Designing an antibody Fv against a bL12 C-terminal domain-containing protein

The target is a large ribosomal subunit protein bL12 C-terminal domain-containing protein, possibly one domain of it: MEGEYFALVCDGVPILVVLTDTGPNLLEAVKVVSRHTGLSLWHSKLLLGDLPATLLDDVTGDRAERLITDLRTVGAAAEIRYR

The starting Fv, with heavy and light variable domains, is: VH: EVQLVQSGPELKKPGASVKVSCKASGYTSTIYDINWVRQAPGQGLEWMGWIFVAKDLITYADDFKGRFVFSLDTSVSTAYLQISSLKAEDTAVYYCERVDTEVNWGQGTLVTVSS VL: DIQVTQSPSSLSASVGDRVTITCITSTDDGFEHNWYQQKPGKVPKLLISGDFTLRPGVPSRFSGSGSGTDFTLTISSLQPEDVATYYCLQHYEELMTFGQGTKVEIK

Predicted starting complex, target first:
Amino acid sequence: MEGEYFALVCDGVPILVVLTDTGPNLLEAVKVVSRHTGLSLWHSKLLLGDLPATLLDDVTGDRAERLITDLRTVGAAAEIRYR
Amino acid sequence: EVQLVQSGPELKKPGASVKVSCKASGYTSTIYDINWVRQAPGQGLEWMGWIFVAKDLITYADDFKGRFVFSLDTSVSTAYLQISSLKAEDTAVYYCERVDTEVNWGQGTLVTVSS
Amino acid sequence: DIQVTQSPSSLSASVGDRVTITCITSTDDGFEHNWYQQKPGKVPKLLISGDFTLRPGVPSRFSGSGSGTDFTLTISSLQPEDVATYYCLQHYEELMTFGQGTKVEIK
Repeated sequence: MEGEYFALVCDGVPILVVLTDTGPNLLEAVKVVSRHTGLSLWHSKLLLGDLPATLLDDVTGDRAERLITDLRTVGAAAEIRYR
Repeated sequence: EVQLVQSGPELKKPGASVKVSCKASGYTSTIYDINWVRQAPGQGLEWMGWIFVAKDLITYADDFKGRFVFSLDTSVSTAYLQISSLKAEDTAVYYCERVDTEVNWGQGTLVTVSS
Repeated sequence: DIQVTQSPSSLSASVGDRVTITCITSTDDGFEHNWYQQKPGKVPKLLISGDFTLRPGVPSRFSGSGSGTDFTLTISSLQPEDVATYYCLQHYEELMTFGQGTKVEIK
């Protein structure tokens, strides 16, 4: 899929970001999730307690990519899903 | 952009019940919190509790356990605050706040309890 | 219960002054403090969240700082539109508690 072109063509399709692995440092992953979701640290921790966990739904590809990139820096893994 | 529209002002007698609504419009996200905050006339903000929508969890602050009930109807994107056995001290503006990457407040609902 | 004490309860300052509002909490949660602004007759607005993050659209003259139980909101150069009551909010696990508020006026 092409970057900006795909985002424009698919802007009506729900984009999800799903966490599949919290990585070696749960607290750092929780902090990243809290920053990107706006949830409290407590609710972010609860969200990460059941993997796979939907972190964002109905968001732009740019937001999704920023979250996935930040999670990768702390050793966590997430993926984009459609539908 | 999400907008929160609350139900109109209520005038009630002690012992009655009231149900305040808070309707969200603009999109369909499910990853958010809803807070309820009250402000008595001339007083500060008081956190009542929250709904963690993603996990369907509700937390009440200690002073609001009992007569205060939060609920959410996702089919109409509307949160509710029900207050039973109303007392004069329940007179306040009640706010809903939706928290995700944006923070949006309802306009407030004045509930007046007087005999 | 978690106790949150703001000081001062009110202040009056001139345009351009540096204003500091302090919030002291009864427990050290380490990293989750919010600051709200409520202008007269308006709904509250979140200024600073989490790890002292300035919310989008909030002027850069606002900043948060602190550690342990002591937290501070600073307005580096007070403007007329900053007349409001300011509240800190402490998160402790699933619970949150507002400070009693600080009313800021222009002298």

Antibody residues carry the prefix H: or L: and are numbered sequentially along each chain; target residues have no prefix. All structures and binding effects are computational predictions, with no experimental measurement behind them.

The site spans a helix ending at Thr37, the Gly38–Ser40 loop, a helix from Leu41 to Leu47, and a strand leading to Asp57. Heavy CDR1 hydrogen-bonds to His43, Asp57 and Asp58, heavy CDR2 covers Leu39, His43, Leu46 and Leu47, and heavy CDR3 meets Thr37. The light chain rests against Ser40, Leu41 and Trp42. Each design is built on, and compared with, the best so far, called the reference.

Design 1. Changing H:aspartate 33 to glutamate in CDR1 and H:valine 99 to lysine in CDR3 improves predicted affinity. H:Asp33 bonds only to His43. H:Glu33, one methylene longer, keeps that bond, adds hydrogen bonds to the side chain and backbone of Ser40, and packs against Leu39. Position 99 only grazes Gly38 and Leu39 with either residue, while L:Asp51 gains a salt bridge to Lys31. The glutamate's reach is a plausible cause, though it is not isolated. Both changes enter the reference.

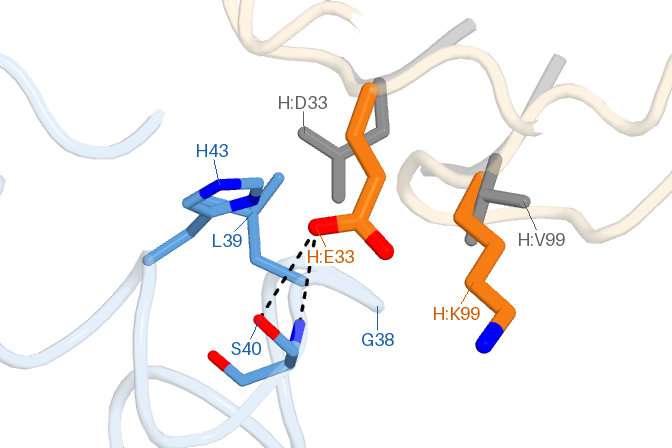
H:Aspartate 33 to glutamate and H:valine 99 to lysine near Gly38, Leu39, Ser40 and His43, with old side chains gray, new ones orange and target residues blue. Throughout, dashed lines are the polar contacts of just the one model drawn; a bond that most other predictions lack is treated as absent in the text.

Design 2. With H:phenylalanine 52 changed to glutamine and L:glutamate 94 to valine, predicted binding is far inferior to the reference. H:Phe52 in CDR2 normally lies against Leu39, His43 and Leu46, and L:Glu94 in CDR3 against Trp42. The variant cannot be placed reliably, so its contacts are unknown. A polar amide probably suits the largely nonpolar patch poorly, but either change could be responsible.

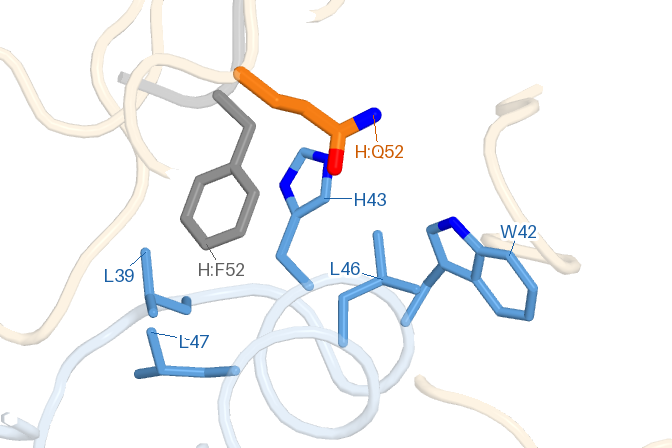
H:Phenylalanine 52 to glutamine, laid onto the reference pose, with Leu39, Trp42, His43, Leu46 and Leu47.

Design 3. When H:phenylalanine 52 becomes asparagine and L:glutamate 32 becomes isoleucine, modelled recognition is much poorer. Again no dependable pose emerges. Asparagine lacks the ring's broad nonpolar face, and an isoleucine side chain cannot make the hydrogen bond that L:Glu32, in CDR1, forms with the Leu41 backbone. Both losses may contribute.

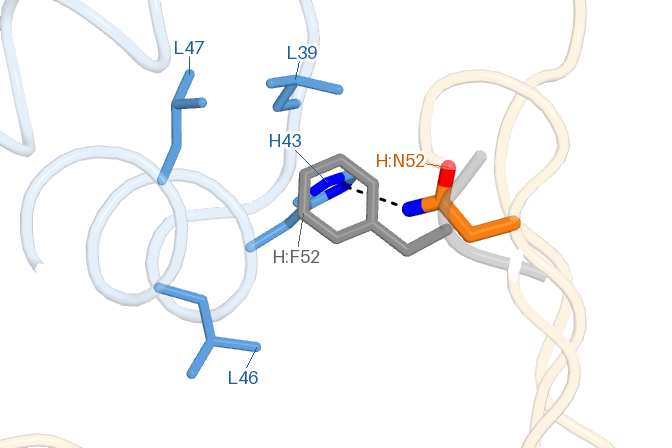
H:Phenylalanine 52 to asparagine, with Leu39, His43, Leu46 and Leu47.

Design 4. Changing H:serine 29 to arginine and L:glutamate 32 to glutamine weakens predicted affinity. H:Ser29 in CDR1 hydrogen-bonds to Asp57, whereas arginine merely rests against it, forming no salt bridge despite the opposite charge. L:Gln32 preserves the packing and backbone bond at Leu41. The lost serine bond is the more visible explanation, although removing the glutamate's charge may also matter.

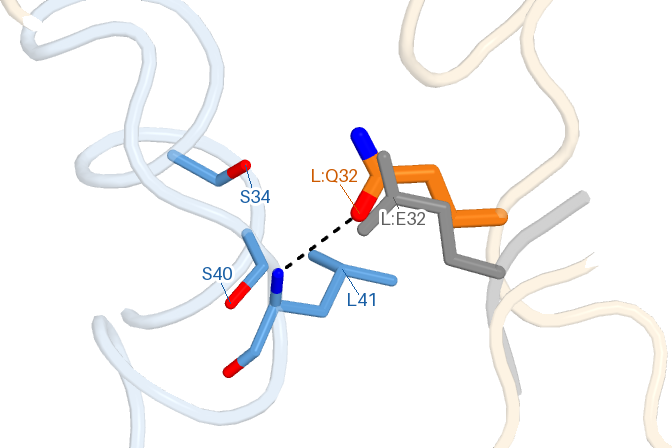
L:Glutamate 32 to glutamine, with Ser34, Ser40 and Leu41.

Design 5. A variant changing H:lysine 99 to threonine and L:aspartate 51 to glutamine is computed to bind less well than the reference. L:Asp51 in CDR2 packs and forms a salt bridge with Lys31, which the neutral glutamine scarcely reaches. Position 99 stays at the fringe of the interface. The lost charge pair offers a reasonable, unproven explanation.

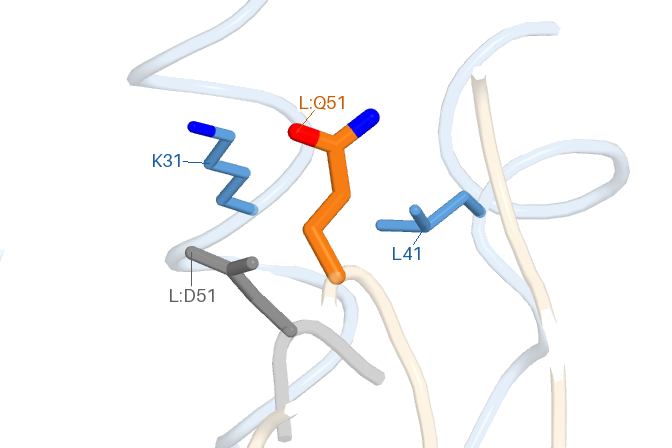
L:Aspartate 51 to glutamine, with Lys31 and Leu41.

Design 6. With H:tyrosine 32 changed to phenylalanine and L:glutamate 32 to tryptophan, predicted recognition is poorer. Either heavy-chain ring only brushes Leu39. L:Trp32 packs against Leu41 and Trp42 but gives up the backbone hydrogen bond, and the L:Asp51 salt bridge also disappears. Added bulk apparently does not compensate for these polar contacts.

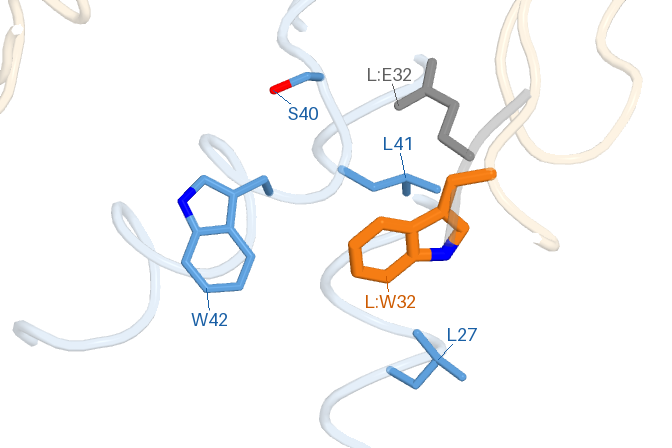
L:Glutamate 32 to tryptophan, with Leu27, Ser40, Leu41 and Trp42.

Design 7. Changing H:threonine 30 to valine and H:lysine 55 to proline greatly weakens predicted affinity. Valine resembles threonine but lacks its hydroxyl, and both the side-chain and backbone bonds to Asp57 vanish, along with the neighbouring H:Thr28 bond to Asp58. In CDR2, proline surrenders the lysine's salt bridge to Asp50 and its packing on Leu47. Two acidic parts of the site lose partners together, which may explain the size of the effect.

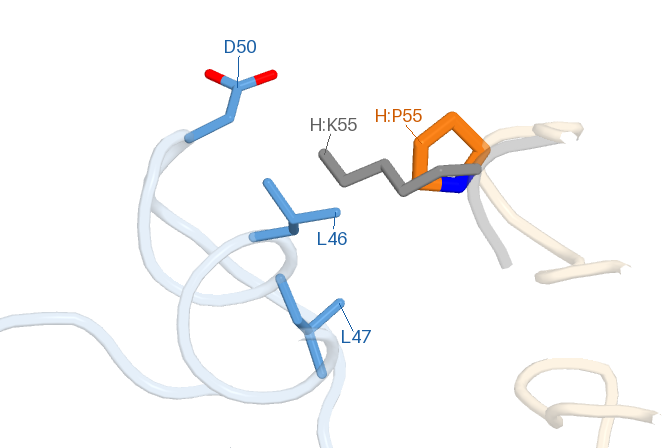
H:Lysine 55 to proline, with Leu46, Leu47 and Asp50.

Design 8. With H:alanine 54 changed to proline and H:aspartate 100 to glycine, computed binding is superior to the reference. Before and after, position 54 only skims Leu47, and position 100 skims Thr37 and Gly38. No contact is gained, so the contacts do not explain the result. Proline may stiffen CDR2, or glycine may let CDR3 settle more comfortably. Both changes are carried forward.

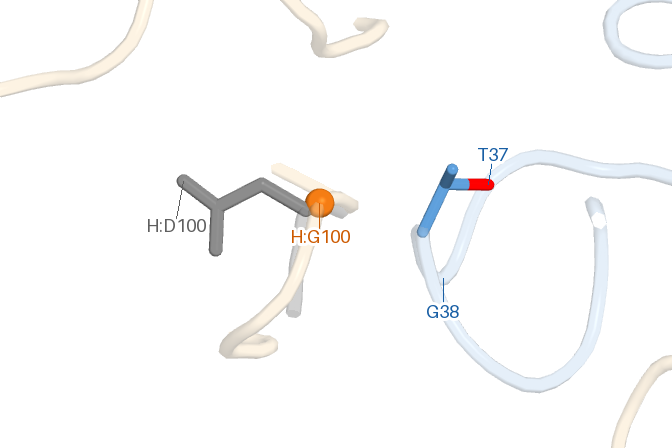
H:Aspartate 100 to glycine, with Thr37 and Gly38.

Design 9. When H:threonine 101 and H:valine 103 in CDR3 both become isoleucine, predicted recognition about equals that of the reference. H:Ile101 trades packing on Thr37 for packing on Leu56 and Arg63, while keeping the backbone-to-backbone bond with Thr37, which needs no particular side chain. H:Ile103 comes just within reach of Gly38. Neither change is retained.

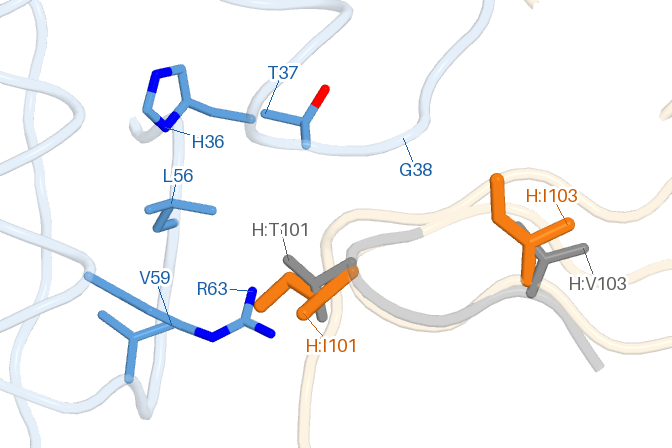
H:Threonine 101 and H:valine 103 to isoleucine, with His36, Thr37, Gly38, Leu56, Val59 and Arg63.

Design 10. Changing H:isoleucine 58 to leucine and H:threonine 101 to isoleucine leaves predicted affinity much as it is. Position 58, in CDR2, makes no lasting target contact with either residue. H:Ile101 again holds the Thr37 backbone, its side chain now leaning on Arg63. This looks like an even exchange, and the reference stands.

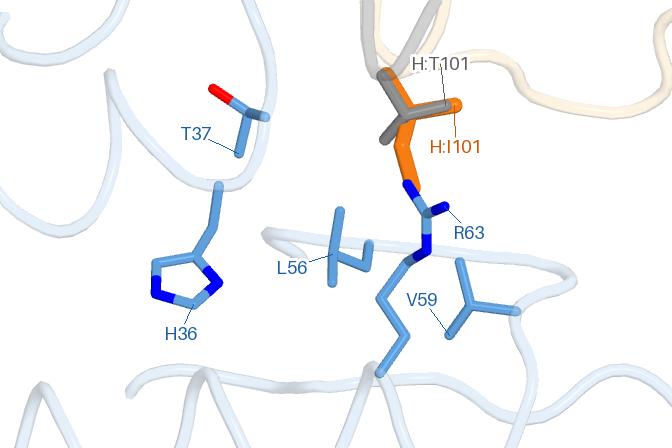
H:Threonine 101 to isoleucine, with His36, Thr37, Leu56, Val59 and Arg63.

Design 11. With H:threonine 30 changed to lysine and L:tyrosine 92 to phenylalanine, computed binding is essentially indistinguishable from the reference. Lysine loses the side-chain bond to Asp57 but, unlike valine in design 7, keeps the backbone bond. The hydroxyl therefore seems dispensable when the main chain stays engaged. Position 92, in light CDR3, remains clear of the target.

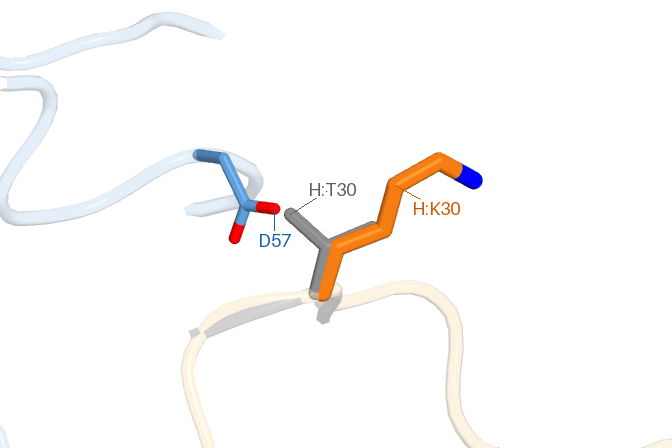
H:Threonine 30 to lysine, with Asp57.

Design 12. When H:aspartate 56 becomes glycine and H:valine 103 becomes isoleucine, modelled recognition is about equal to the reference. Position 56 in CDR2 has no stable contact before or after, and H:Ile103 adds only a glancing touch on Gly38. The interface is otherwise unaltered.

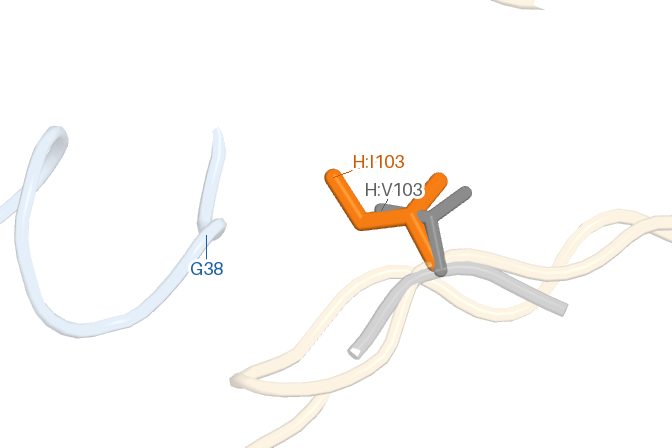
H:Valine 103 to isoleucine, with Gly38.

Design 13. Changing H:phenylalanine 52 to leucine and L:glutamate 32 to valine weakens predicted affinity. Where the ring covers Leu39, His43, Leu46 and Leu47, leucine packs on His43 alone. Valine loses the Ser40 packing and the Leu41 backbone bond. Hydrophobicity alone seems insufficient at position 52, though the accompanying change prevents a clean assignment.

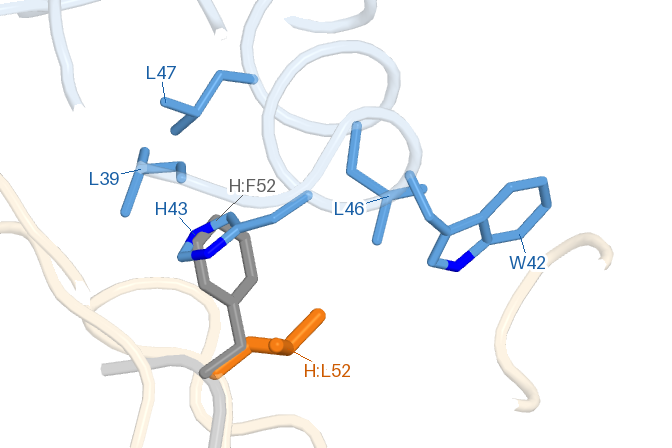
H:Phenylalanine 52 to leucine, with Leu39, Trp42, His43, Leu46 and Leu47.

Design 14. A variant changing H:threonine 101 to isoleucine and L:tyrosine 92 to phenylalanine is predicted to bind about as well as the reference. The Thr37 backbone bond persists, the isoleucine packs on Leu56 in place of Thr37, and L:Phe92 stays out of contact. Extra nonpolar surface at position 101 again brings no evident benefit.

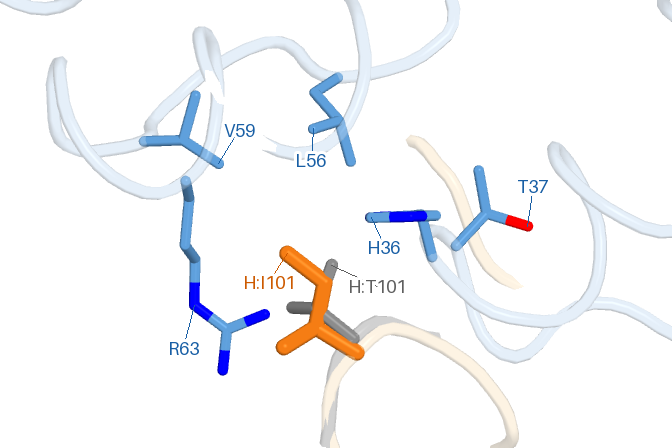
H:Threonine 101 to isoleucine, with His36, Thr37, Leu56, Val59 and Arg63.

Design 15. With H:isoleucine 58 changed to leucine and L:methionine 96 to glycine in CDR3, predicted recognition improves. Neither position holds a steady contact before or after, but H:Glu33 gains packing against Ser40, suggesting an indirect effect. The leucine brought no net gain in design 10, which points tentatively to the glycine. Both changes enter the reference.

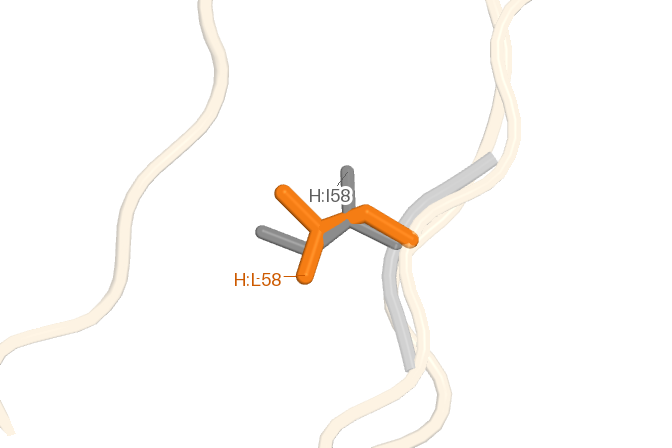
H:Isoleucine 58 to leucine, with no target residue close enough to be drawn.

Design 16. Changing H:threonine 101 to arginine and L:arginine 55 to glutamine leaves predicted affinity about the same. H:Arg101 keeps the Thr37 backbone bond, packs on Leu56, Val59 and Arg63, hydrogen-bonds to the Asp57 and Asp58 backbones, and forms a salt bridge with Asp57. However, its charge lies close to that of Arg63, and H:Ile31 loses its packing on Leu55. In light CDR2, glutamine drops a faint contact with Arg35. Gains and costs may cancel, and the reference stands.

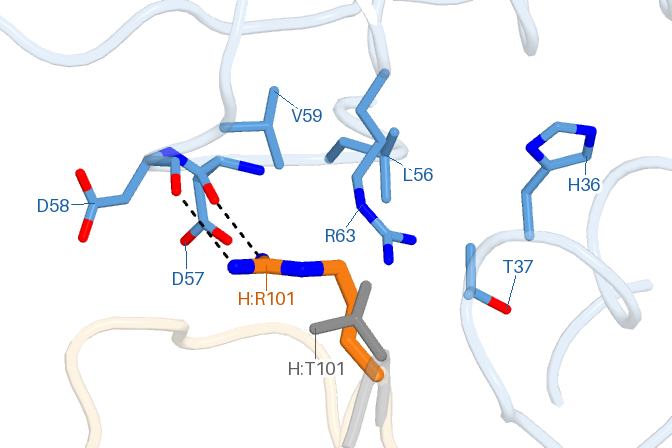
H:Threonine 101 to arginine, with His36, Thr37, Leu56, Asp57, Asp58, Val59 and Arg63.

The best overall is design 15, which has a confidently modelled interface and is predicted to bind far better than the starting Fv. It carries H:Glu33, H:Pro54, H:Leu58, H:Lys99, H:Gly100 and L:Gly96.

Its sequence is: VH: EVQLVQSGPELKKPGASVKVSCKASGYTSTIYEINWVRQAPGQGLEWMGWIFVPKDLLTYADDFKGRFVFSLDTSVSTAYLQISSLKAEDTAVYYCERKGTEVNWGQGTLVTVSS VL: DIQVTQSPSSLSASVGDRVTITCITSTDDGFEHNWYQQKPGKVPKLLISGDFTLRPGVPSRFSGSGSGTDFTLTISSLQPEDVATYYCLQHYEELGTFGQGTKVEIK

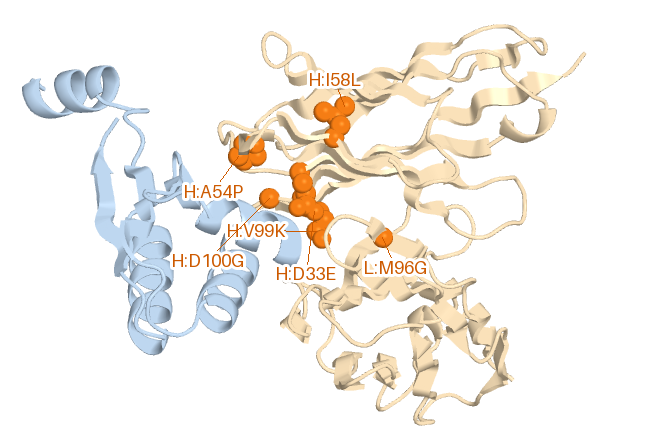
The whole final complex, with the target pale blue, the Fv pale orange and side chains that differ from the start as orange spheres.

For this target, the predictions favor an aromatic ring at H:52 over the Leu39, His43, Leu46 and Leu47 patch, and a glutamate at H:33 long enough to bond with both Ser40 and His43, beside the packing of H:Trp50. They favor glutamate at L:32 against the Leu41 backbone, with L:Glu93 and L:Glu94 resting on Trp42. At the acidic edge, they favor hydrogen bonds from H:28–30 to Asp57 and Asp58, and lysine at H:55 opposite Asp50. Aspartate at L:51 suits Lys31, although the best design shows packing there without the salt bridge.

H:101 holds Thr37 through its backbone and tolerates threonine, isoleucine or arginine. Proline at H:54 and glycines at H:100 and L:96 accompany predicted gains with little or no direct contact. The predictions argue against smaller or polar replacements for H:Phe52, nonpolar residues at L:32, and changes that strip away hydrogen bonds or charge pairs at the edges. Because every change is tested with a partner, these preferences remain inferences.